The target was a HIT family protein from Bacteria candidate phyla, possibly a single domain of it.

Target sequence: MDDCIFCKIANGNILAKKIYENEYVYAFLDASPKGKGHTLVIPKAHFENIYDVNEKVLCDIYTVVKKLSIHLKKKLNCGGITIVQNNEEIGGQSVFHLHVHILPKYEVEENDYDMDELWKLLSIEEL

Starting nanobody (both chains numbered sequentially): QVQLQESGGGTVQPGGSLKLSCSAAPEISDSLGVMGWFRQAPGQEREFVAGIYIGYNAPYYADSVKGRFTISRDNAMNAVYLQMNSVKAEDTAVYYCAARTKGFLSFRERYLAYWGQGTQVTVSS

Folding the sequences together gives this model.
């Protein structure tokens, strides 16, 4: 809890490139993205992974994931979206605060982009 | 073979200052997501001191060193520095640099993949 970077991002103690938030959910650009527009969606409250989150919060997260996927596809004109949620180290989980990856996919790799310009393009107050 | 190299250890008087350095080997430096410092006093468990979440340019400090120690990073040299001010006898320890690749953002000891050999800091009058 005290050393959880995603808790600190969600409460504003660490600055991230926020795309969207509501009362329960925070979404931001991954600082080490796997591709253009790689977005993380997290609960503001601390849950480690899918095992300890309650169903209401889980639904809140995936409602935002759905809406953000549509938003990102429009803004980025990507070919498709992969959604990944990993649990435990062997399952690929690398930060022990529940997070969903939204991974825009392109027919040709998009390697030449400015993160600040991307942040400005994608940030949105209401979905 | 050496992935992280510490330097700057030594003897310092209580209330004094000392600056530690850690450099990452070129073959790992662009892949790091976290980098920081742990310390171990004789007969004690190794404990976290300070670290940086590299992609967020965000420092993080153990409570015992807040306000006294400052961590900083030199992107060009792929190095982190620990500025130790107002040192106390209880800061005497071997200080280890530690790091992990991008995507893994934790300073819990078991998740750090790269470790230096350590540098001794002794606070004595």
């Amino acid at each position: 809890m005290d050393d959880c970077i995603f808790c600190k991002i969600a409460n504003g103690n660490i600055l991230a490139k926020k795309i969207y938030e509501n009362e329960y959910v925070y979404a931001f650009l991954d600082a080490s993205p796997k591709g253009k527009g790689h977005t993380l969606v997290i609960p503001k409250a601390h849950f480690e992974n899918i095992y300890d989150v309650n169903e209401k919060v889980l639904c809140d997260i995936y409602t935002v994931v759905k809406k953000l996927s549509i938003h990102l596809k429009k803004k980025l004109n990507c070919g498709g979206i992969t959604i990944v949620q990993n649990n435990e180290e062997i399952g690929g989980q690398s930060v022990f605060h529940l997070h969903v990856h939204i991974l825009p996919k392109y027919e040709v790799e998009e390697n030449d982009y400015d993160m600040d310009e991307l942040w400005k393009l994608l940030s949105i107050e209401e979905l | 073979q050496v992935q992280l190299q510490e330097s700057g250890g030594g003897t310092v008087q209580p209330g004094g200052s000392l600056k530690l350095s850690c450099s990452a080997a070129p073959e790992i430096s662009d892949s790091l997501g976290v980098m920081g410092w742990f310390r171990q006093a004789p007969g004690q468990e190794r404990e976290f001191v300070a670290g940086i979440y590299i992609g967020y340019n965000a420092p993080y400090y153990a409570d015992s060193v807040k306000g006294r120690f400052t961590i900083s990073r030199d992107n060009a040299m792929n190095a982190v520095y620990l500025q130790m001010n107002s040192v106390k006898a209880e800061d005497t320890a071997v200080y280890y640099c530690a790091a992990r690749t991008k995507g893994f953002l934790s300073f819990r000891e078991r998740y750090l993949a790269y470790w230096g050999q350590g540098t001794q800091v002794t606070v004595s009058s």

All structures and changes in binding came from prediction, not from experiment.

Y53->F, in the binder's CDR2, ranked lower than the starting design, which remained the reference. The tyrosine had rested against target I5 and I14. Phenylalanine lacks only the hydroxyl, but the variant could not be placed reliably on the target, so the contacts offered no explanation.

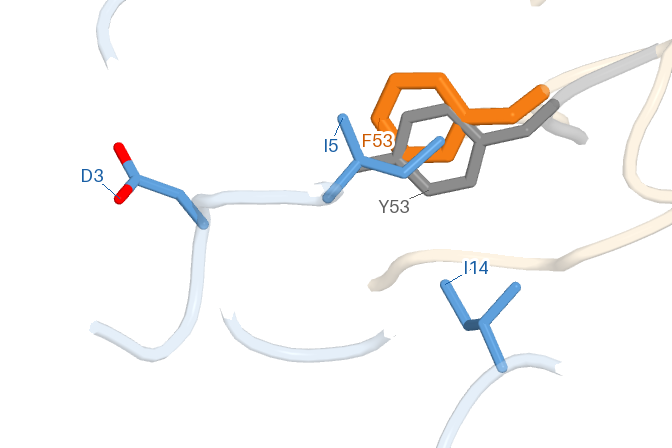
Y53->F beside target D3, I5 and I14, with the old side chain in gray, the new one in orange and target residues in blue. Dashes in these pictures mark polar contacts in a single prediction; a bond that most other predictions lack is treated as absent in the text.

Y53->W together with F104->I in CDR3 was strongly favored by the calculation and became the reference. The tryptophan kept target I5 and I14 and extended to D3 and K8, probably because its larger ring system covered more surface. The isoleucine met target E89, S94 and F96, as the phenylalanine had. Nearby, binder G103 lost its hydrogen bond to target S94, while binder L105 formed a backbone-to-backbone one with that residue. Binder F48 and Y60 also reached target M1. This variant alone could not divide the credit between the mutations.

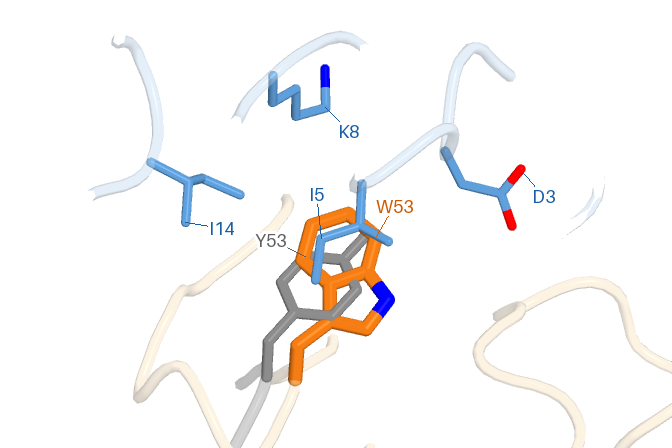
Y53->W with target D3, I5, K8 and I14.

The CDR2 pair A58->H and Y60->W ranked far lower than the reference. Binder A58 had touched target I14, while Y60 had lain along M1, D2, D3 and K8 and hydrogen-bonded to the D2 backbone. No dependable binding mode emerged. Both replacements were bulkier, so crowding was plausible, but neither could be singled out.

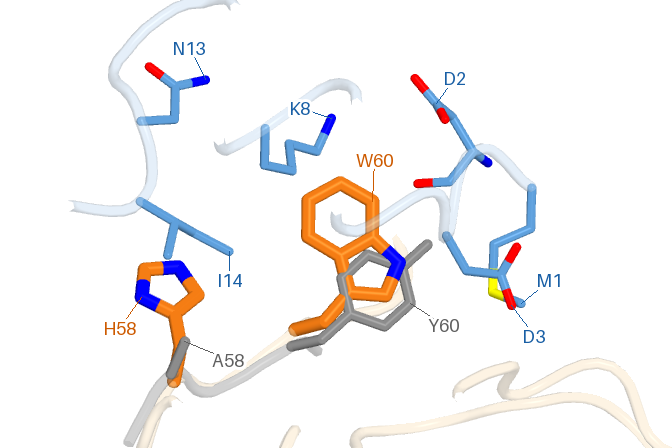
Y60->W and A58->H near target M1, D2, D3, K8, N13 and I14.

A variant combining W53->Y, G55->A and I104->Y was strongly disfavored. Y53 hydrogen-bonded to the target's D3 backbone and stayed against I5, but gave up K8 and I14. Y104 kept target S94 and lost E89 and F96, and binder R108 lost its hydrogen bond to the M1 backbone. There were gains: A55 sat against target A31, which glycine had only grazed, binder G103 regained its bond to S94, and L105 reached I5. The reduced coverage at binder positions 53 and 104 probably outweighed them.

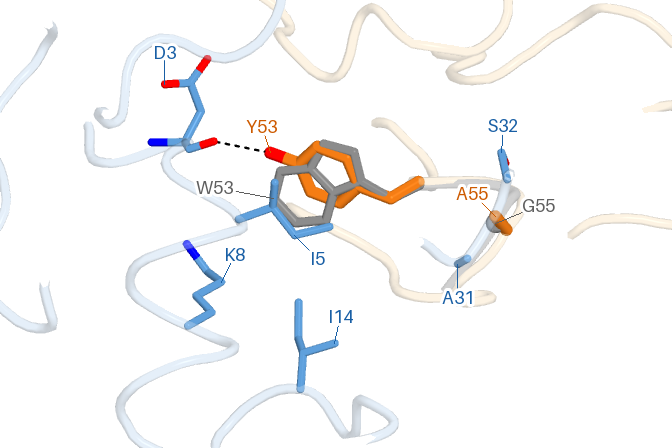
W53->Y and G55->A with target D3, I5, K8, I14, A31 and S32.

Y60->F, L105->F and F107->V, made together, ranked far lower. In the reference, all of these binder residues made hydrogen bonds: Y60 to the target's D2 backbone, L105 to the S94 backbone, and F107, through its own backbone, to D3. L105 also leaned on target V95. The variant's placement was uncertain, leaving it open whether the missing hydroxyl or the reshaped CDR3 side chains mattered more.

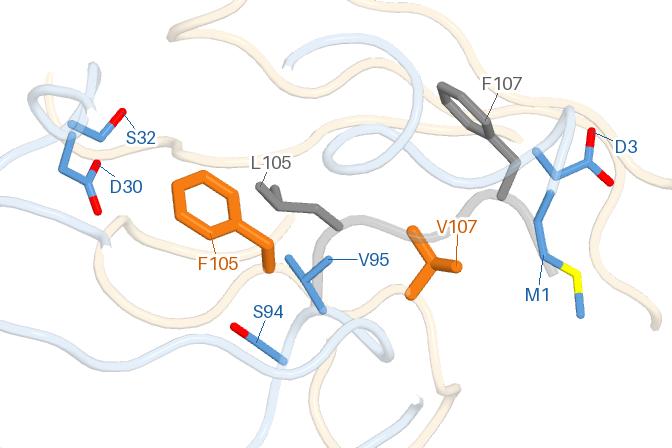
L105->F and F107->V near target M1, D3, D30, S32, S94 and V95.

On its own, I104->L was disfavored by the calculation. Leucine still touched target S94 and F96 but no longer E89, and binder R108 lost its bond to the target's M1 backbone. Since leucine and isoleucine are equal in size and similarly hydrophobic, shape was the likely cause, with isoleucine better able to lie along E89 as well.

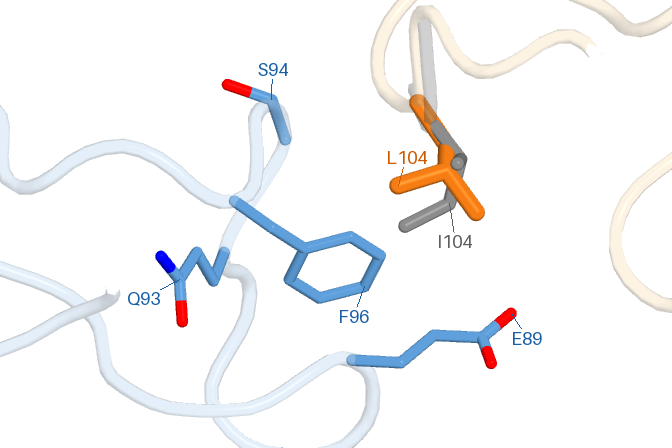
I104->L with target E89, Q93, S94 and F96.

With W53->Y, I104->L and Y111->P, the design ranked far below the reference. The mutations replaced the tryptophan that spanned target D3, I5, K8 and I14, the isoleucine against E89, S94 and F96, and a CDR3 tyrosine that also touched F96. Proline could additionally have distorted the loop, but the modelled complex was too uncertain to show what happened.

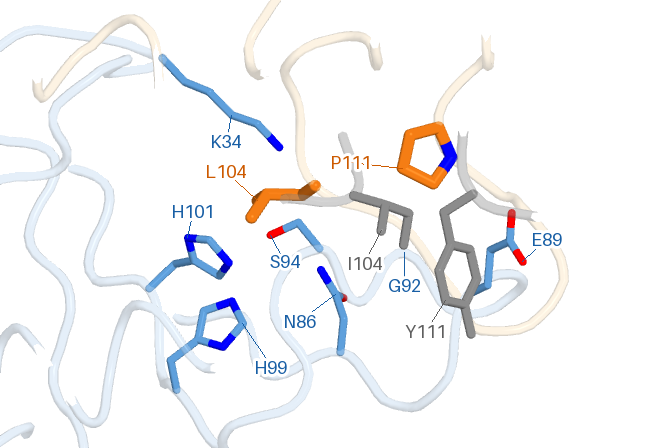
I104->L and Y111->P laid onto the earlier design's pose, near target K34, N86, E89, G92, S94, H99 and H101.

The calculation strongly disfavored Y56->R paired with Y60->L. Binder Y56 had filled a hydrophobic patch formed by target I5, I9, I14, F28 and A31, an unpromising place for a charged arginine. Leucine at 60 could not supply a side-chain hydrogen bond to target D2. Either mutation might have been responsible, and no trustworthy pose was found to distinguish them.

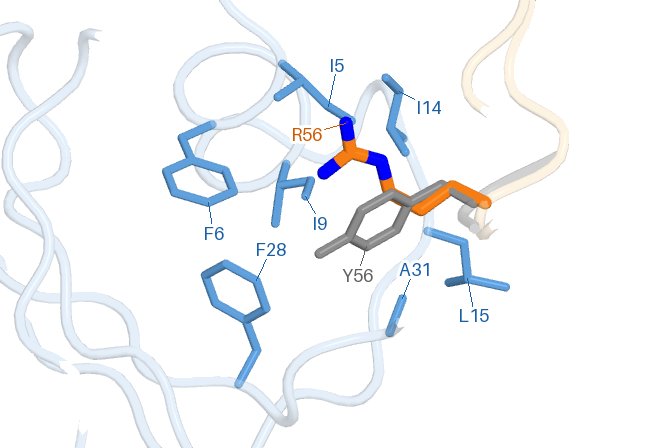
Y56->R laid onto the earlier design's pose, among target I5, F6, I9, I14, L15, F28 and A31.

D30->S in CDR1, combined with W53->Y, also ranked far lower. Binder position 30 had no lasting contact with the target in either form. Y53 again hydrogen-bonded to the target's D3 backbone and touched I5 while losing K8 and I14, and binder R108 lost its bond to M1. This suggested that tryptophan's broad coverage was worth more than tyrosine's hydrogen bond, although an indirect effect of D30->S could not be excluded.

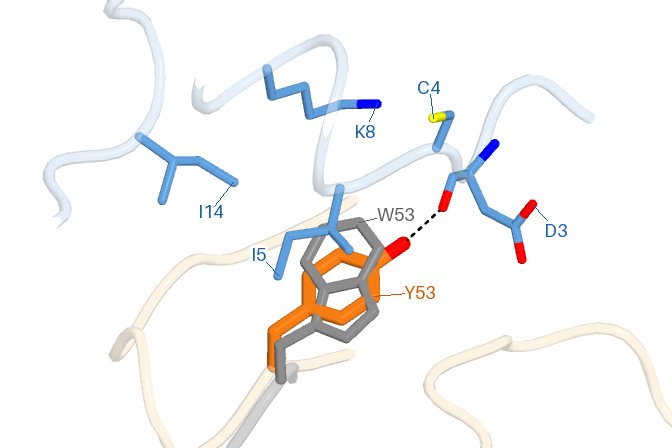
W53->Y with target D3, C4, I5, K8 and I14.

The CDR2 mutation G55->H ranked higher and was carried forward in a new reference. Glycine had only brushed target A31, whereas histidine lay against both A31 and S32. A ring with polar atoms suits a surface made of alanine and serine, and it probably helped by filling vacant space next to the patch held by binder Y56.

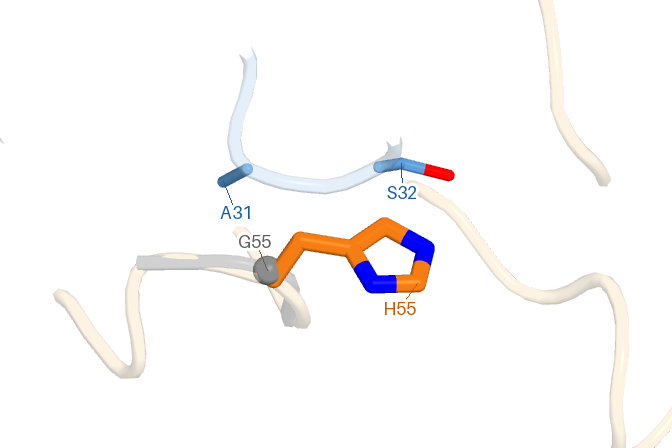
G55->H with target A31 and S32.

Y111->S was strongly disfavored. The binder's tyrosine had rested on target F96, and the short, polar serine made no steady contact. At the target's N-terminus, binder F48, Y60 and R108 all lost touch with M1. The aromatic pairing with F96 therefore seemed important, perhaps also for holding the binder in position.

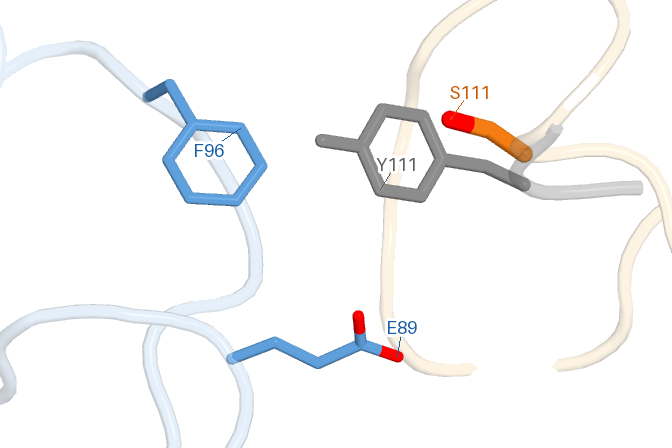
Y111->S with target E89 and F96.

Removing a CDR3 side chain with L105->G gave a design that ranked far lower. Leucine had covered target V95 and joined its backbone to that of S94, while glycine only skimmed I5, S94 and V95. Binder I104 shifted from target E89 and F96 to F6 and V95, binder R108 gained a salt bridge with target E48, and binder F48 left M1. The leucine probably anchored the loop, which rearranged once a flexible glycine took its place.

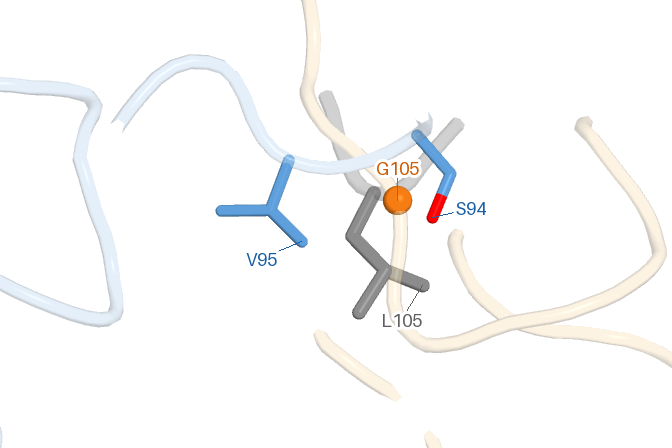
L105->G with target S94 and V95.

R110->K, in CDR3, ranked about level with the reference and was not kept. Neither side chain engaged the target steadily and both are positively charged, which fitted the neutral result.

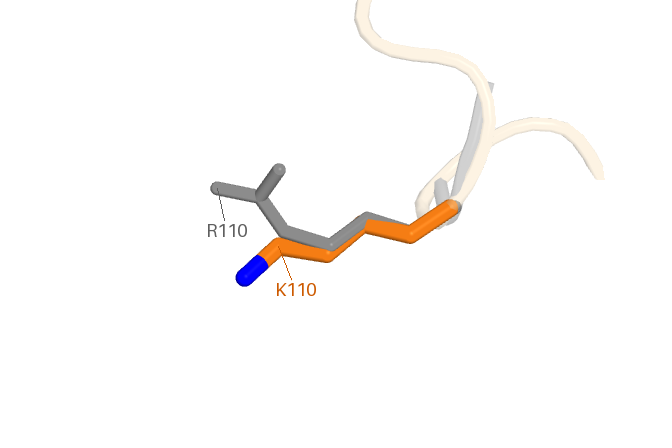
R110->K, with no target residue close enough to be drawn.

W53->G with R108->N was heavily disfavored by the calculation. Glycine removed the rings that had covered target D3, I5, K8 and I14. Binder R108 had formed a salt bridge with target D3 and a hydrogen bond to the M1 backbone, and asparagine is shorter and uncharged. Both losses could have been costly, but the variant had no reliable pose in which to examine them.

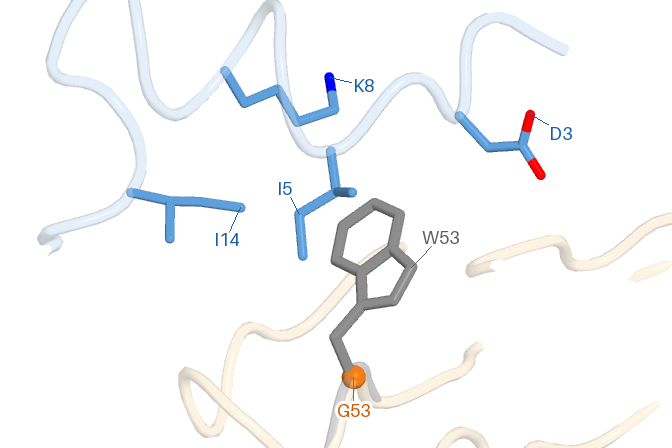
W53->G laid onto the earlier design's pose, beside target D3, I5, K8 and I14.

G33->S in CDR1, with S106->Y and R110->K in CDR3, ranked higher, and all three mutations entered the reference. Binder S106 had hydrogen-bonded to target D3. The tyrosine instead lay against D3, V95 and F96 and hydrogen-bonded to the F96 backbone, spanning the target's N-terminal segment and the loop around V95. Meanwhile binder F48 lost target M1, Y60 lost its bond to the D2 backbone, and F107 lost its bond to D3. Positions 33 and 110 had no steady target contact, and R110->K alone had been neutral. Y106 was thus the likeliest source of the gain, though it was not tested separately.

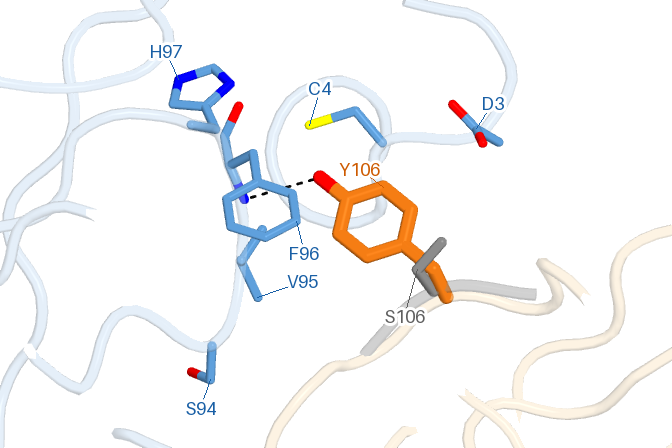
S106->Y with target D3, C4, S94, V95, F96 and H97.

Y60->R together with R108->Y was disfavored. Binder Y60 had hydrogen-bonded to target D2 and lain against D2, D3 and K8. Arginine there made a salt bridge and a backbone hydrogen bond with D2 and still touched D3, but lost K8. At binder position 108, the salt bridge with D3 gave way to a hydrogen bond. Moving the positive charge from D3 to D2 apparently did not repay these losses.

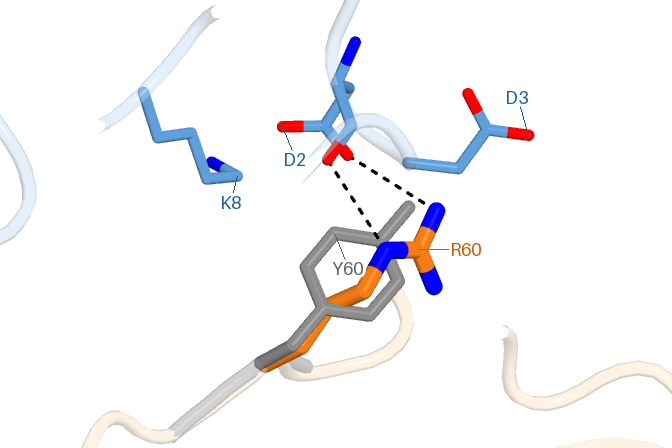
Y60->R with target D2, D3 and K8.

The best design overall carried G33->S, Y53->W, G55->H, F104->I, S106->Y and R110->K. It ranked far higher than the start, and its interface was predicted with confidence.

Final sequence: QVQLQESGGGTVQPGGSLKLSCSAAPEISDSLSVMGWFRQAPGQEREFVAGIWIHYNAPYYADSVKGRFTISRDNAMNAVYLQMNSVKAEDTAVYYCAARTKGILYFREKYLAYWGQGTQVTVSS

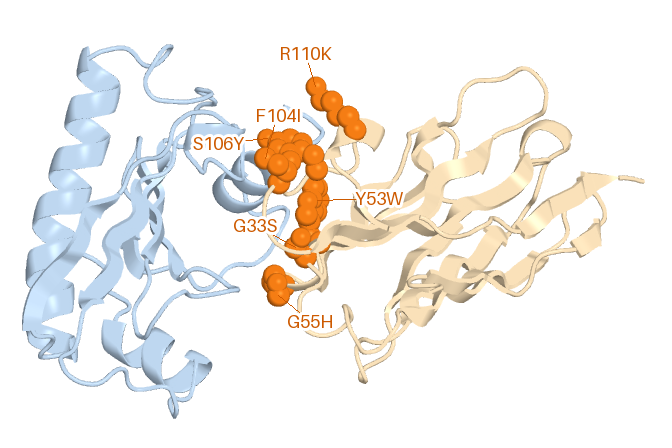
The final complex, with the target in pale blue, the binder in pale orange and side chains that differ from the start as orange spheres.

Against this target, the predictions favored covering the hydrophobic surface around I5, I9, I14 and F28 with CDR2 aromatics: tryptophan at binder position 53 and tyrosine at 56, with alanine retained at 58 and histidine at 55 reaching target A31 and S32. On the target's S94–F96 loop, they favored isoleucine at binder position 104, leucine at 105 with its backbone bond to S94, and tyrosines at 106 and 111 against F96. The target's acidic D2 and D3 were best served by binder Y60 and R108, respectively. Support for keeping A58, Y56, Y60 and R108, and for adding Y106, came only from combined mutations.

The predictions argued against smaller side chains at binder positions 53, 105 and 111, against leucine at 104, and against exchanging the tyrosine and arginine at 60 and 108. In the variants tried, a new hydrogen bond or salt bridge did not appear to make up for lost coverage of the target's hydrophobic residues.